Nanobody mutations against the fission yeast CTO1 family protein C17G9.12c

The site on C17G9.12c, a CTO1 family protein from Schizosaccharomyces pombe, posed a mixed chemical problem. Its helices offered tryptophans and tyrosines to pack against, while neighboring loops held clustered carboxylates, which are costly to bury without polar partners. Every structure and binding outcome here was computed, and none came from an experiment.

Target sequence: MLYIVDFDETITTYDTIHLLAEAVNKPEEWSVISDKYWQEYLAWREALPHSTTLTSYLPLLGGSRYLEEASIKRIEKSQYFSGLSEGALDNIVQLITLRAGFVEFINALVPDLRVSKTIFHVLSVNWSARVIEQTLLHHTDLTADLLCVHANDFDFDTSTNTTNGRILARNASSLLMNSTDKVREFRRIVQTDAVSSPLNVVYIGDSPTDFGCLQISPISILMRSNQKYYDILSRFEDVQLVDISEFPVQKAVPGKKIIYTCSDWCAIQKAFLA

Starting nanobody: EVQLVESGGGLVQPGGSLRLSCAASGFTVSSNYMSWVRQAPGKGLEWIGRIYTSGRTSYNPSLKSLVTISRDNSKNTLYLQMNSLRAEDTATYYCARVQWYRTGSDYWGQGTTVTVSS

Modelled complex:
């Protein structure tokens, strides 16, 4: 089994990107950046047409790329994230809690990971691959050799051993900012590992940034972090939502993508590791 | 389950004051960036202000003198105090949970309607 898994609100209980911004402790500078992003986001959101299919919705989500890039450029120009030590980033790990059942699931998976019977990747739009890695290594039996994180990361100034204010891609061809970027990197992961081994592919995510990967993955799981995201998917004519307890469905409805749903990792463990 | 329920709207005379409430469930208000947004009839969305996890607030400069955002963490509730209301403040008022850099991940309540009229 090839697992490709979102981080924020899929593995974690809450979104963690704001913790990175708060670690800088410049709240007035952050509010200028954040408020401008939100104003641009509201203008973009207001202009979105209605959509009745996931297939037509995904390009609309991809249309946000210009405002996502503009905000990262403002962050880099302002040098907002310059001067963070590795220790400052590692302290954020102490603030992160994991979704129920994840630790048990991943620790049960470790024996198969060690013999390459299964493979585990994290795919995230988060800005710190380091924080993702340290969170997983701190809370689980994972070792660094069993884990691959595809996310953004802070670049370091080697003369000061602190962050230099740049946000770079890590284990990805370019920055990961939206659903389209996740699909690009999902395909790269599958292409690499599918050539090496005939593994079934599972994508697990919680939010609209995951919807592209949920559409194309052979096995797709929505972690129900938010009823709104479930409701969005349930209204699409080309989607069928099925509780993970019914895995595997014997017969799909023609023209519909099956996306399994669950509320925690205990349900995934029962379905896949029983 | 995540829910946001706005309340406290209604008819108010010009020059009046009103406090709107947003009751949240399924997540902790103080652990999220929360916003108030309004939409006047036939108009676009207008950002009112935001409260950060620290409790710091920021406002739309055109509304800054008229509004105050606060929260009660024990009730998991967000508030919007509005003063010196005018006819142009007639709108549907929404609270929203904002997740930065996760396009499409914002969550909105159903809204509460404020009408400023004699």
């Amino acid at each position: 089994m090839l697992y490709i898994v979102d981080f924020d609100e899929t593995i974690t209980t809450y979104d963690t990107i704001h913790l990175l911004a708060e670690a800088v402790n410049k709240p007035e500078e952050w509010s200028v950046i954040s408020d401008k992003y939100w104003q641009e986001y509201l203008a973009w959101r207001e202009a979105l047409p209605h959509s009745t299919t996931l297939t037509s919705y995904l390009p609309l989500l991809g249309g946000s790329r210009y405002l996502e890039e503009a905000s990262i450029k403002r962050i880099e120009k302002s040098q907002y994230f310059s001067g963070l030590s590795e220790g400052a980033l590692d302290n954020i790990v102490q603030l992160i809690t994991l979704r129920a059942g994840f630790v048990e699931f991943i620790n049960a998976l470790v024996p198969d990971l060690r013999v390459s019977k299964t493979i585990f990747h994290v795919l995230s739009v988060n800005w710190s691959a380091r924080v993702i890695e340290q969170t997983l290594l701190h809370h689980t039996d994972l070792t660094a050799d069993l884990l691959c994180v595809h996310a953004n990361d802070f670049d370091f100034d080697t003369s000061t051993n602190t962050t230099n204010g740049r946000i770079l891609a890590r284990n990805a061809s370019s920055l990961l900012m939206n659903s389209t970027d996740k699909v690009r990197e999902f395909r790269r992961i599958v292409q690499t590992d599918a050539v090496s081994s005939p593994l079934n592919v599972v994508y697990i995510g919680d939010s609209p940034t995951d919807f592209g990967c949920l559409q194309i993955s052979p096995i797709s799981i929505l972690m129900r972090s938010n009823q709104k995201y479930y409701d969005i998917l349930s209204r699409f004519e080309d989607v069928q939502l099925v509780d993970i307890s019914e895995f595997p469905v014997q017969k799909a409805v023609p023209g519909k993508k099956i996306i399994y749903t669950c509320s925690d990792w205990c349900a995934i463990q029962k379905a896949f590791l029983a | 389950e995540v829910q946001l329920v706005e309340s406290g709207g209604g008819l108010v005379q010009p020059g009046g004051s009103l406090r709107l409430s947003c009751a949240a469930s399924g997540f902790t208000v103080s652990s999220n960036y929360m916003s108030w947004v309004r939409q006047a009839p036939g108009k676009g969305l207008e950002w009112i202000g935001r409260i950060y996890t620290s409790g710091r607030t920021s406002y739309n400069p055109s509304l800054k003198s008229l509004v105050t955002i606060s929260r009660d963490n024990s009730k998991n509730t967000l508030y919007l105090q509005m003063n010196s209301l005018r006819a142009e403040d007639t709108a549907t008022y929404y609270c929203a949970r904002v997740q930065w850099y996760r396009t499409g991940s914002d969550y909105w309540g159903q809204g509460t309607t404020v009408t400023v009229s004699s």

Numbering ran sequentially along each chain, without an antibody scheme. Each trial mutated the baseline, the best nanobody so far.

Trial 1 combined W100Y, S105M and Y107H in CDR3. Binder Trp100 had rested among target Trp30, Tyr37 and Trp127, while Ser105 and Tyr107 met target Tyr229 and Lys228. The calculation strongly disfavored the set, and the baseline stood. No reliable pose emerged, so contacts could not identify a cause.

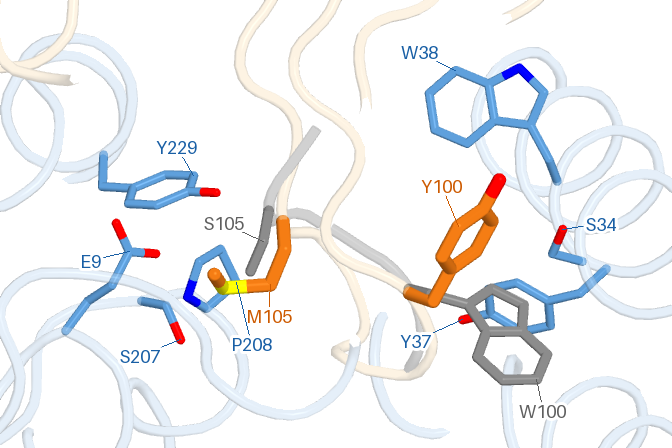
W100Y and S105M are shown with target Tyr37, Trp38 and Tyr229, with old side chains gray, new ones orange and target residues blue. Each close-up shows one of several predicted models, with close polar atoms joined by dashes; the text follows the consensus of the predictions, so the two can differ.

Trial 2 introduced S35F, V98F and S105L. Binder Ser35 in CDR1 and Val98 in CDR3 had both touched target Trp38, and the Ser105 backbone had bonded to target Tyr229. The variant was expected to be a much weaker binder and was dropped. Its placement was uncertain. Two added rings may have crowded the same tryptophan, though neither was tested alone.

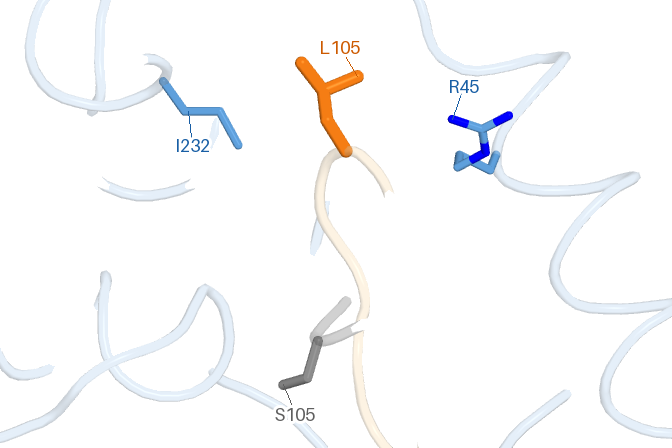
S105L is shown with target Arg45 and Ile232, with the old binder overlaid on the new pose.

Trial 3 made R56S, V98S and Q99M. In CDR2, Arg56 had contacted target Pro27, Glu28 and Ser31. In CDR3, Val98 lay against target Trp38 and Gln99 hydrogen-bonded to target Glu9. This combination was favored by the calculation and became the baseline. Ser56 only grazed target Pro27, Ser98 kept the tryptophan contact, and Met99 lay against target Asp15. With several hydrogen bonds lost, the contacts did not explain the gain.

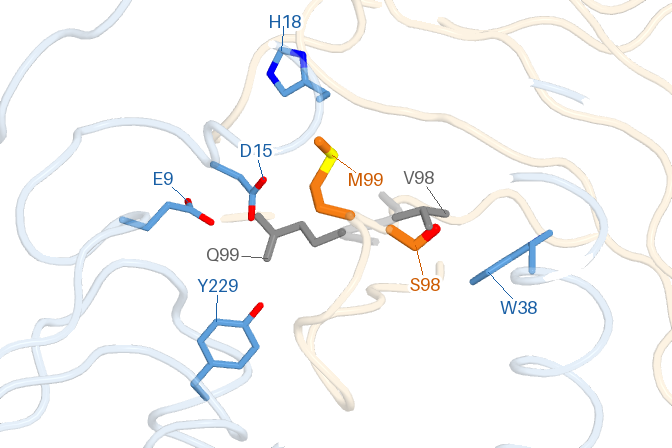
Q99M and V98S are shown with target Glu9, Asp15 and Trp38.

Trial 4 joined R50V, Y52S, Y101A and T103N. The CDR2 residues Arg50 and Tyr52 had hydrogen-bonded to target Ser34 and Asp35. Binder Tyr101 touched target Ile17, Ile72, Val125 and Trp127, and Thr103 bonded to target Ser64 and Glu68. A far weaker binder was predicted, and the set was discarded. There was no dependable pose to inspect, but disturbing several polar contacts at once was a plausible cause.

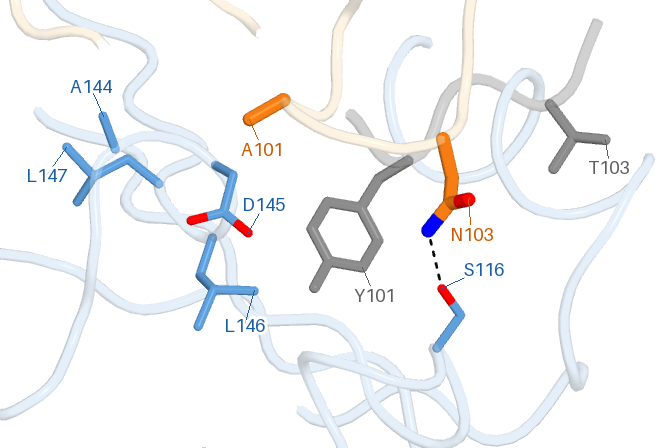
Y101A and T103N are shown with target Ser116, Asp145 and Leu146, with the old binder overlaid on the new pose.

Trial 5 paired M99Q with S105K. Binder Met99 had leaned on target Asp15, and Ser105 made its backbone bond to target Tyr229. The pair was heavily disfavored by the calculation, leaving the baseline in place. The nanobody could not be positioned with confidence, and the reason remained unclear.

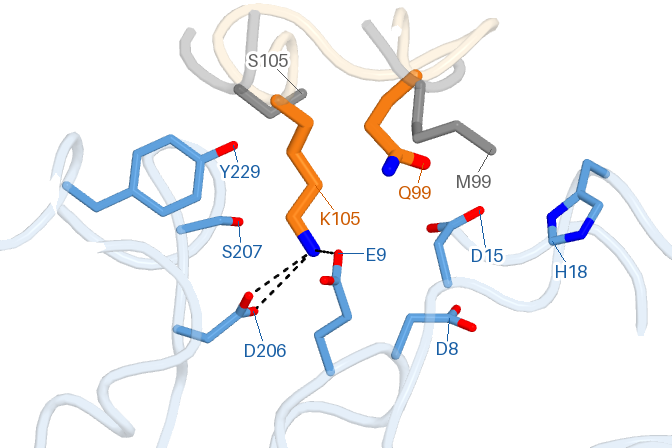
S105K and M99Q are shown with target Glu9, Asp15, Asp206 and Tyr229.

Trial 6 comprised S54K, S56R, K64Q, M99Q and Y101F. Both CDR2 serines had skimmed target Pro27, and framework Lys64 had no lasting contact. Binder Met99 touched target Asp15, while Tyr101 sat by target Ile17 and Trp127. The result was expected to be a stronger binder, and all five mutations were carried forward. Restored Arg56 formed a salt bridge with target Glu28 and a hydrogen bond with target Ser31. Phe101 settled among target Trp30, Tyr37 and Trp127, whereas binder Lys54, Gln64 and Gln99 made little or no contact. Charge pairing and aromatic packing may have helped, but no mutation was isolated.

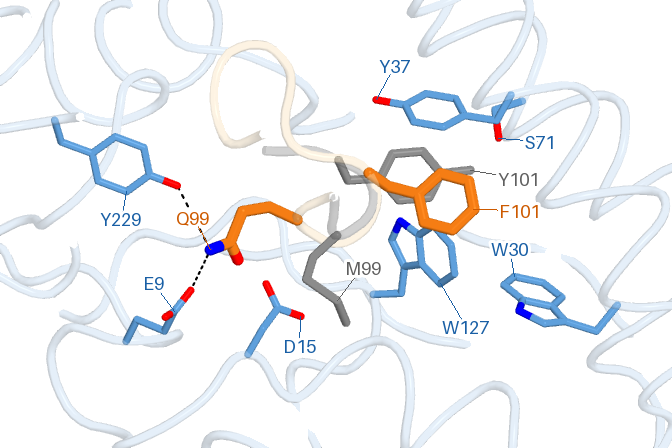
Y101F and M99Q are shown with target Asp15, Trp30, Tyr37 and Trp127.

Trial 7 tested R102F with S105K. Binder Arg102 had formed salt bridges with target Glu9, Asp15 and Asp206, and Ser105 still bonded to target Tyr229. Predicted binding was about the same, so the baseline was kept. Phe102 contacted target Ile17, Val125 and Thr209, while Lys105 paired with target Glu9 and Asp15. The lysine probably replaced some of the lost charge pairing. Its presence here also showed that trial 5 had not ruled it out.

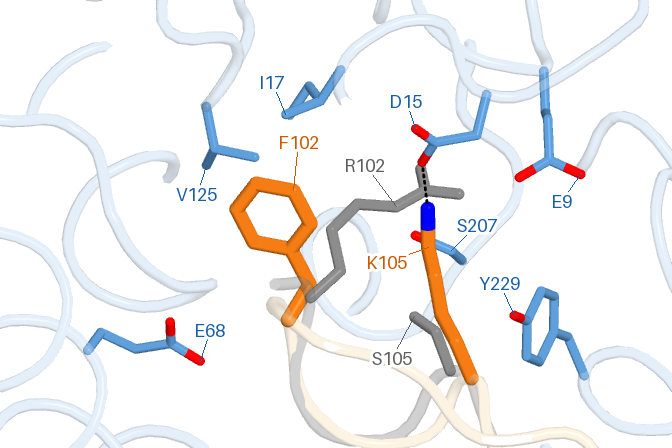
R102F and S105K are shown with target Glu9, Asp15, Ile17 and Val125.

Trial 8 made G104L in CDR3, where the glycine backbone had bonded to target Tyr41 and Lys228. The calculation had no clear preference, and glycine stayed. Leu104 preserved both bonds and reached target Trp44, Leu48 and Pro208. Losses elsewhere, including the bond from binder Thr103 to target Ser64, may have offset the extra packing.

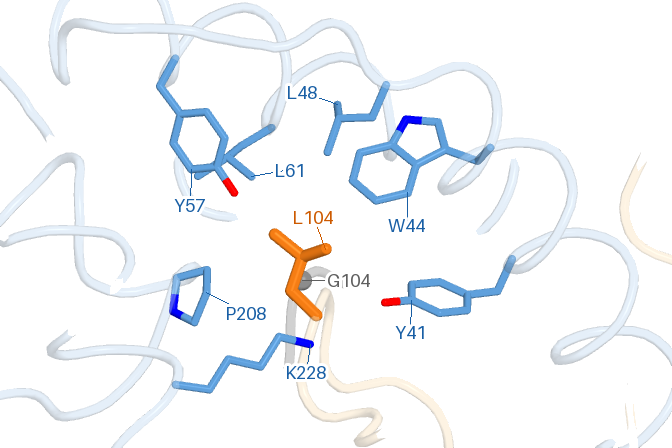
G104L is shown with target Tyr41, Trp44, Leu48 and Pro208.

Trial 9 introduced Q99Y at a glutamine that only brushed target Glu9 and Asp15. Expected binding was essentially unchanged, and the mutation was not adopted. Tyr99 lay against both acids and hydrogen-bonded to the glutamate. However, CDR1 lost hydrogen bonds to target Trp30 and Trp38, which suggested an exchange of contacts without net benefit.

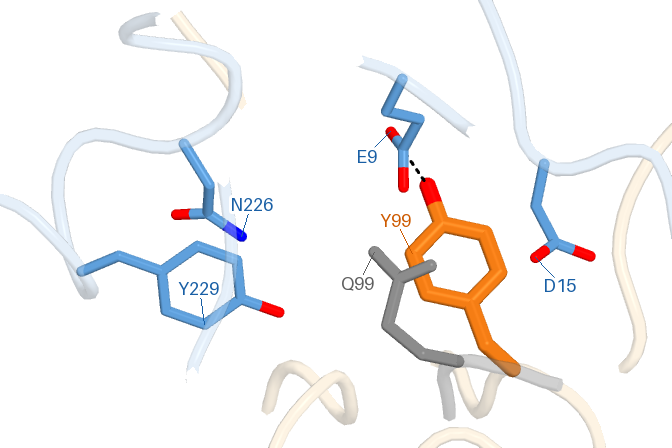
Q99Y is shown with target Glu9, Asp15, Asn226 and Tyr229.

Trial 10 examined F101W. Binder Phe101 had touched target Trp30, Ser34, Tyr37, Ser71 and Trp127. The two designs came out about level in the calculation, and the baseline held. Trp101 kept similar neighbors and added hydrogen bonds to target Tyr37 and Ser71, while CDR3 backbone bonds to target Lys228 disappeared. A larger ring apparently offered no overall advantage.

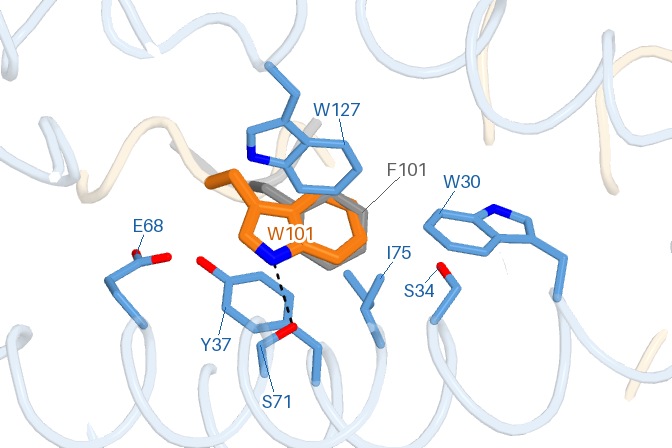
F101W is shown with target Trp30, Tyr37, Ser71 and Trp127.

Trial 11 made R102S, at the arginine that paired with target Glu9, Asp15 and Asp206. This variant was expected to be a weaker binder and was set aside. Ser102 made only faint contacts, none with those acids. Unlike in trial 7, no new cation accompanied the change, so the carboxylate cluster was probably left without a charged partner.

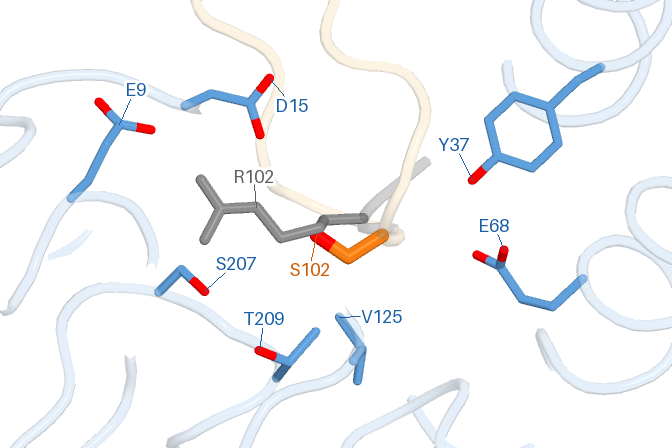
R102S is shown with target Glu9, Asp15, Tyr37 and Thr209.

Trial 12 combined W100V and F101A. Binder Trp100 had contacted target Asp15, His18 and Trp30, and Phe101 occupied the neighboring aromatic patch. The calculation favored the pair, which entered the baseline. Val100 touched target Ile17, His18 and Trp30, and Ala101 met target Ile17 and Trp127. Binder Tyr33 gained contacts with target His18 and Glu22, as did binder Tyr52 with target Trp30. Smaller side chains may have let the other loops seat better, though the two effects were not separated. Alanine at 101 was evidently acceptable in this setting, despite trial 4.

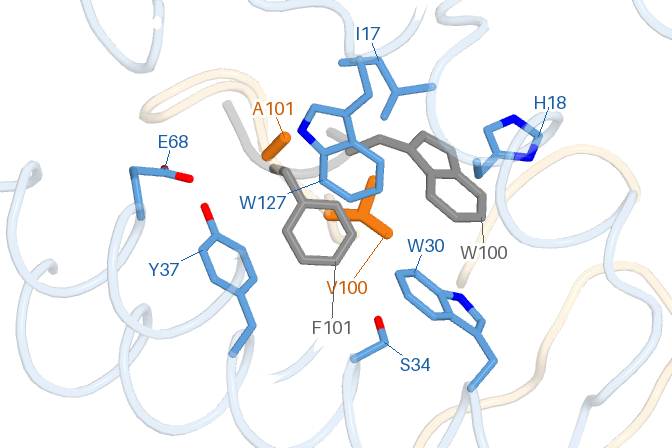
W100V and F101A are shown with target Ile17, His18, Trp30 and Trp127.

Trial 13 paired Y33H with T103L. Tyr33 in CDR1 had hydrogen-bonded to target Glu22 and Trp30, and binder Thr103 to target Ser64 and Glu68. Much weaker binding was expected, and neither mutation was kept. His33 scarcely reached the target. Leu103 shifted toward target Tyr41 and Thr209, and framework contacts with target Leu42 were lost. Removing two bonding hydroxyl groups was a likely cause, but either mutation could have dominated.

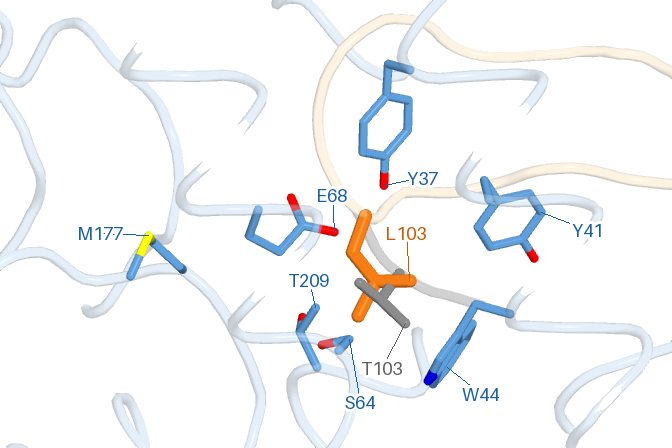
T103L is shown with target Tyr41, Ser64, Glu68 and Thr209.

Trial 14 made the reversion S98V, at a serine resting on target Trp38. It was neither favored nor disfavored by the calculation, and serine remained. Val98 touched the same ring, suggesting that either small side chain suited the position.

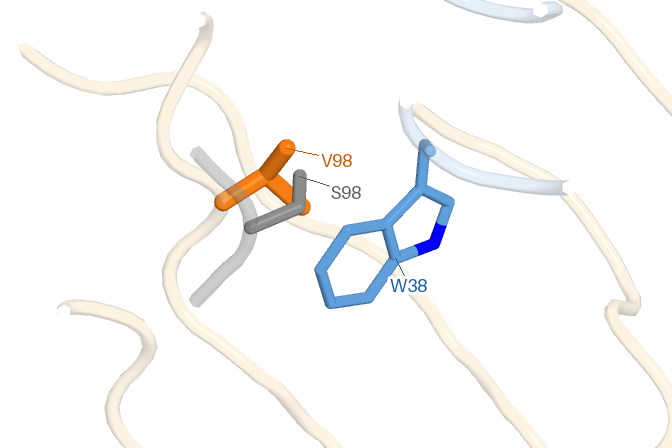
S98V is shown with target Trp38.

The best design came from trial 12. It carried S54K, K64Q, V98S, W100V and Y101A relative to the start, had a confidently modelled interface, and was expected to be a far stronger binder than the starting nanobody.

Final nanobody: EVQLVESGGGLVQPGGSLRLSCAASGFTVSSNYMSWVRQAPGKGLEWIGRIYTKGRTSYNPSLQSLVTISRDNSKNTLYLQMNSLRAEDTATYYCARSQVARTGSDYWGQGTTVTVSS

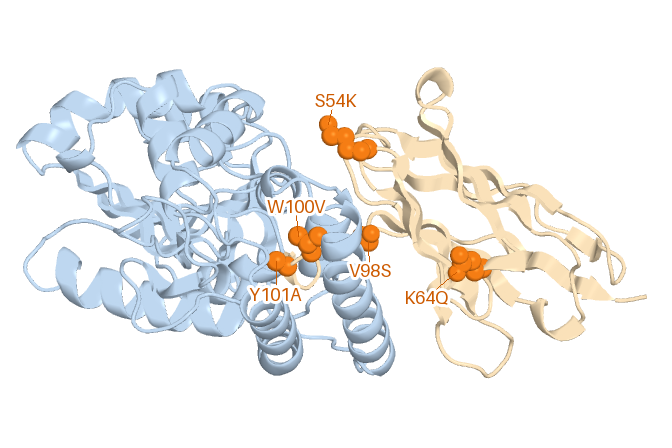
The whole final complex is shown with the target pale blue, the binder pale orange and side chains that differ from the start as orange spheres.

Overall, the predictions favored a positive charge facing target Glu9, Asp15 and Asp206, supplied by binder Arg102, with Phe102 plus Lys105 a comparable alternative. They preferred compact nonpolar residues together at binder positions 100 and 101, and accepted serine or valine at 98. The favored model retained hydrogen-bonding side chains at binder Tyr33, Tyr52 and Thr103. Binder Arg50, Arg56 and Asp106 paired with target Asp35, Glu28 and Arg45, respectively, while framework Trp47 and Trp108, never mutated, covered target Trp38 and Leu42.

Added bulk at binder position 99, 101 or 104 brought no predicted gain by itself. The calculations argued against removing the charge at 102 without replacing it. With evidence only from combined mutations, they also disfavored large rings at 35 and 98 and replacement of the polar side chains at 33, 50, 52 and 103.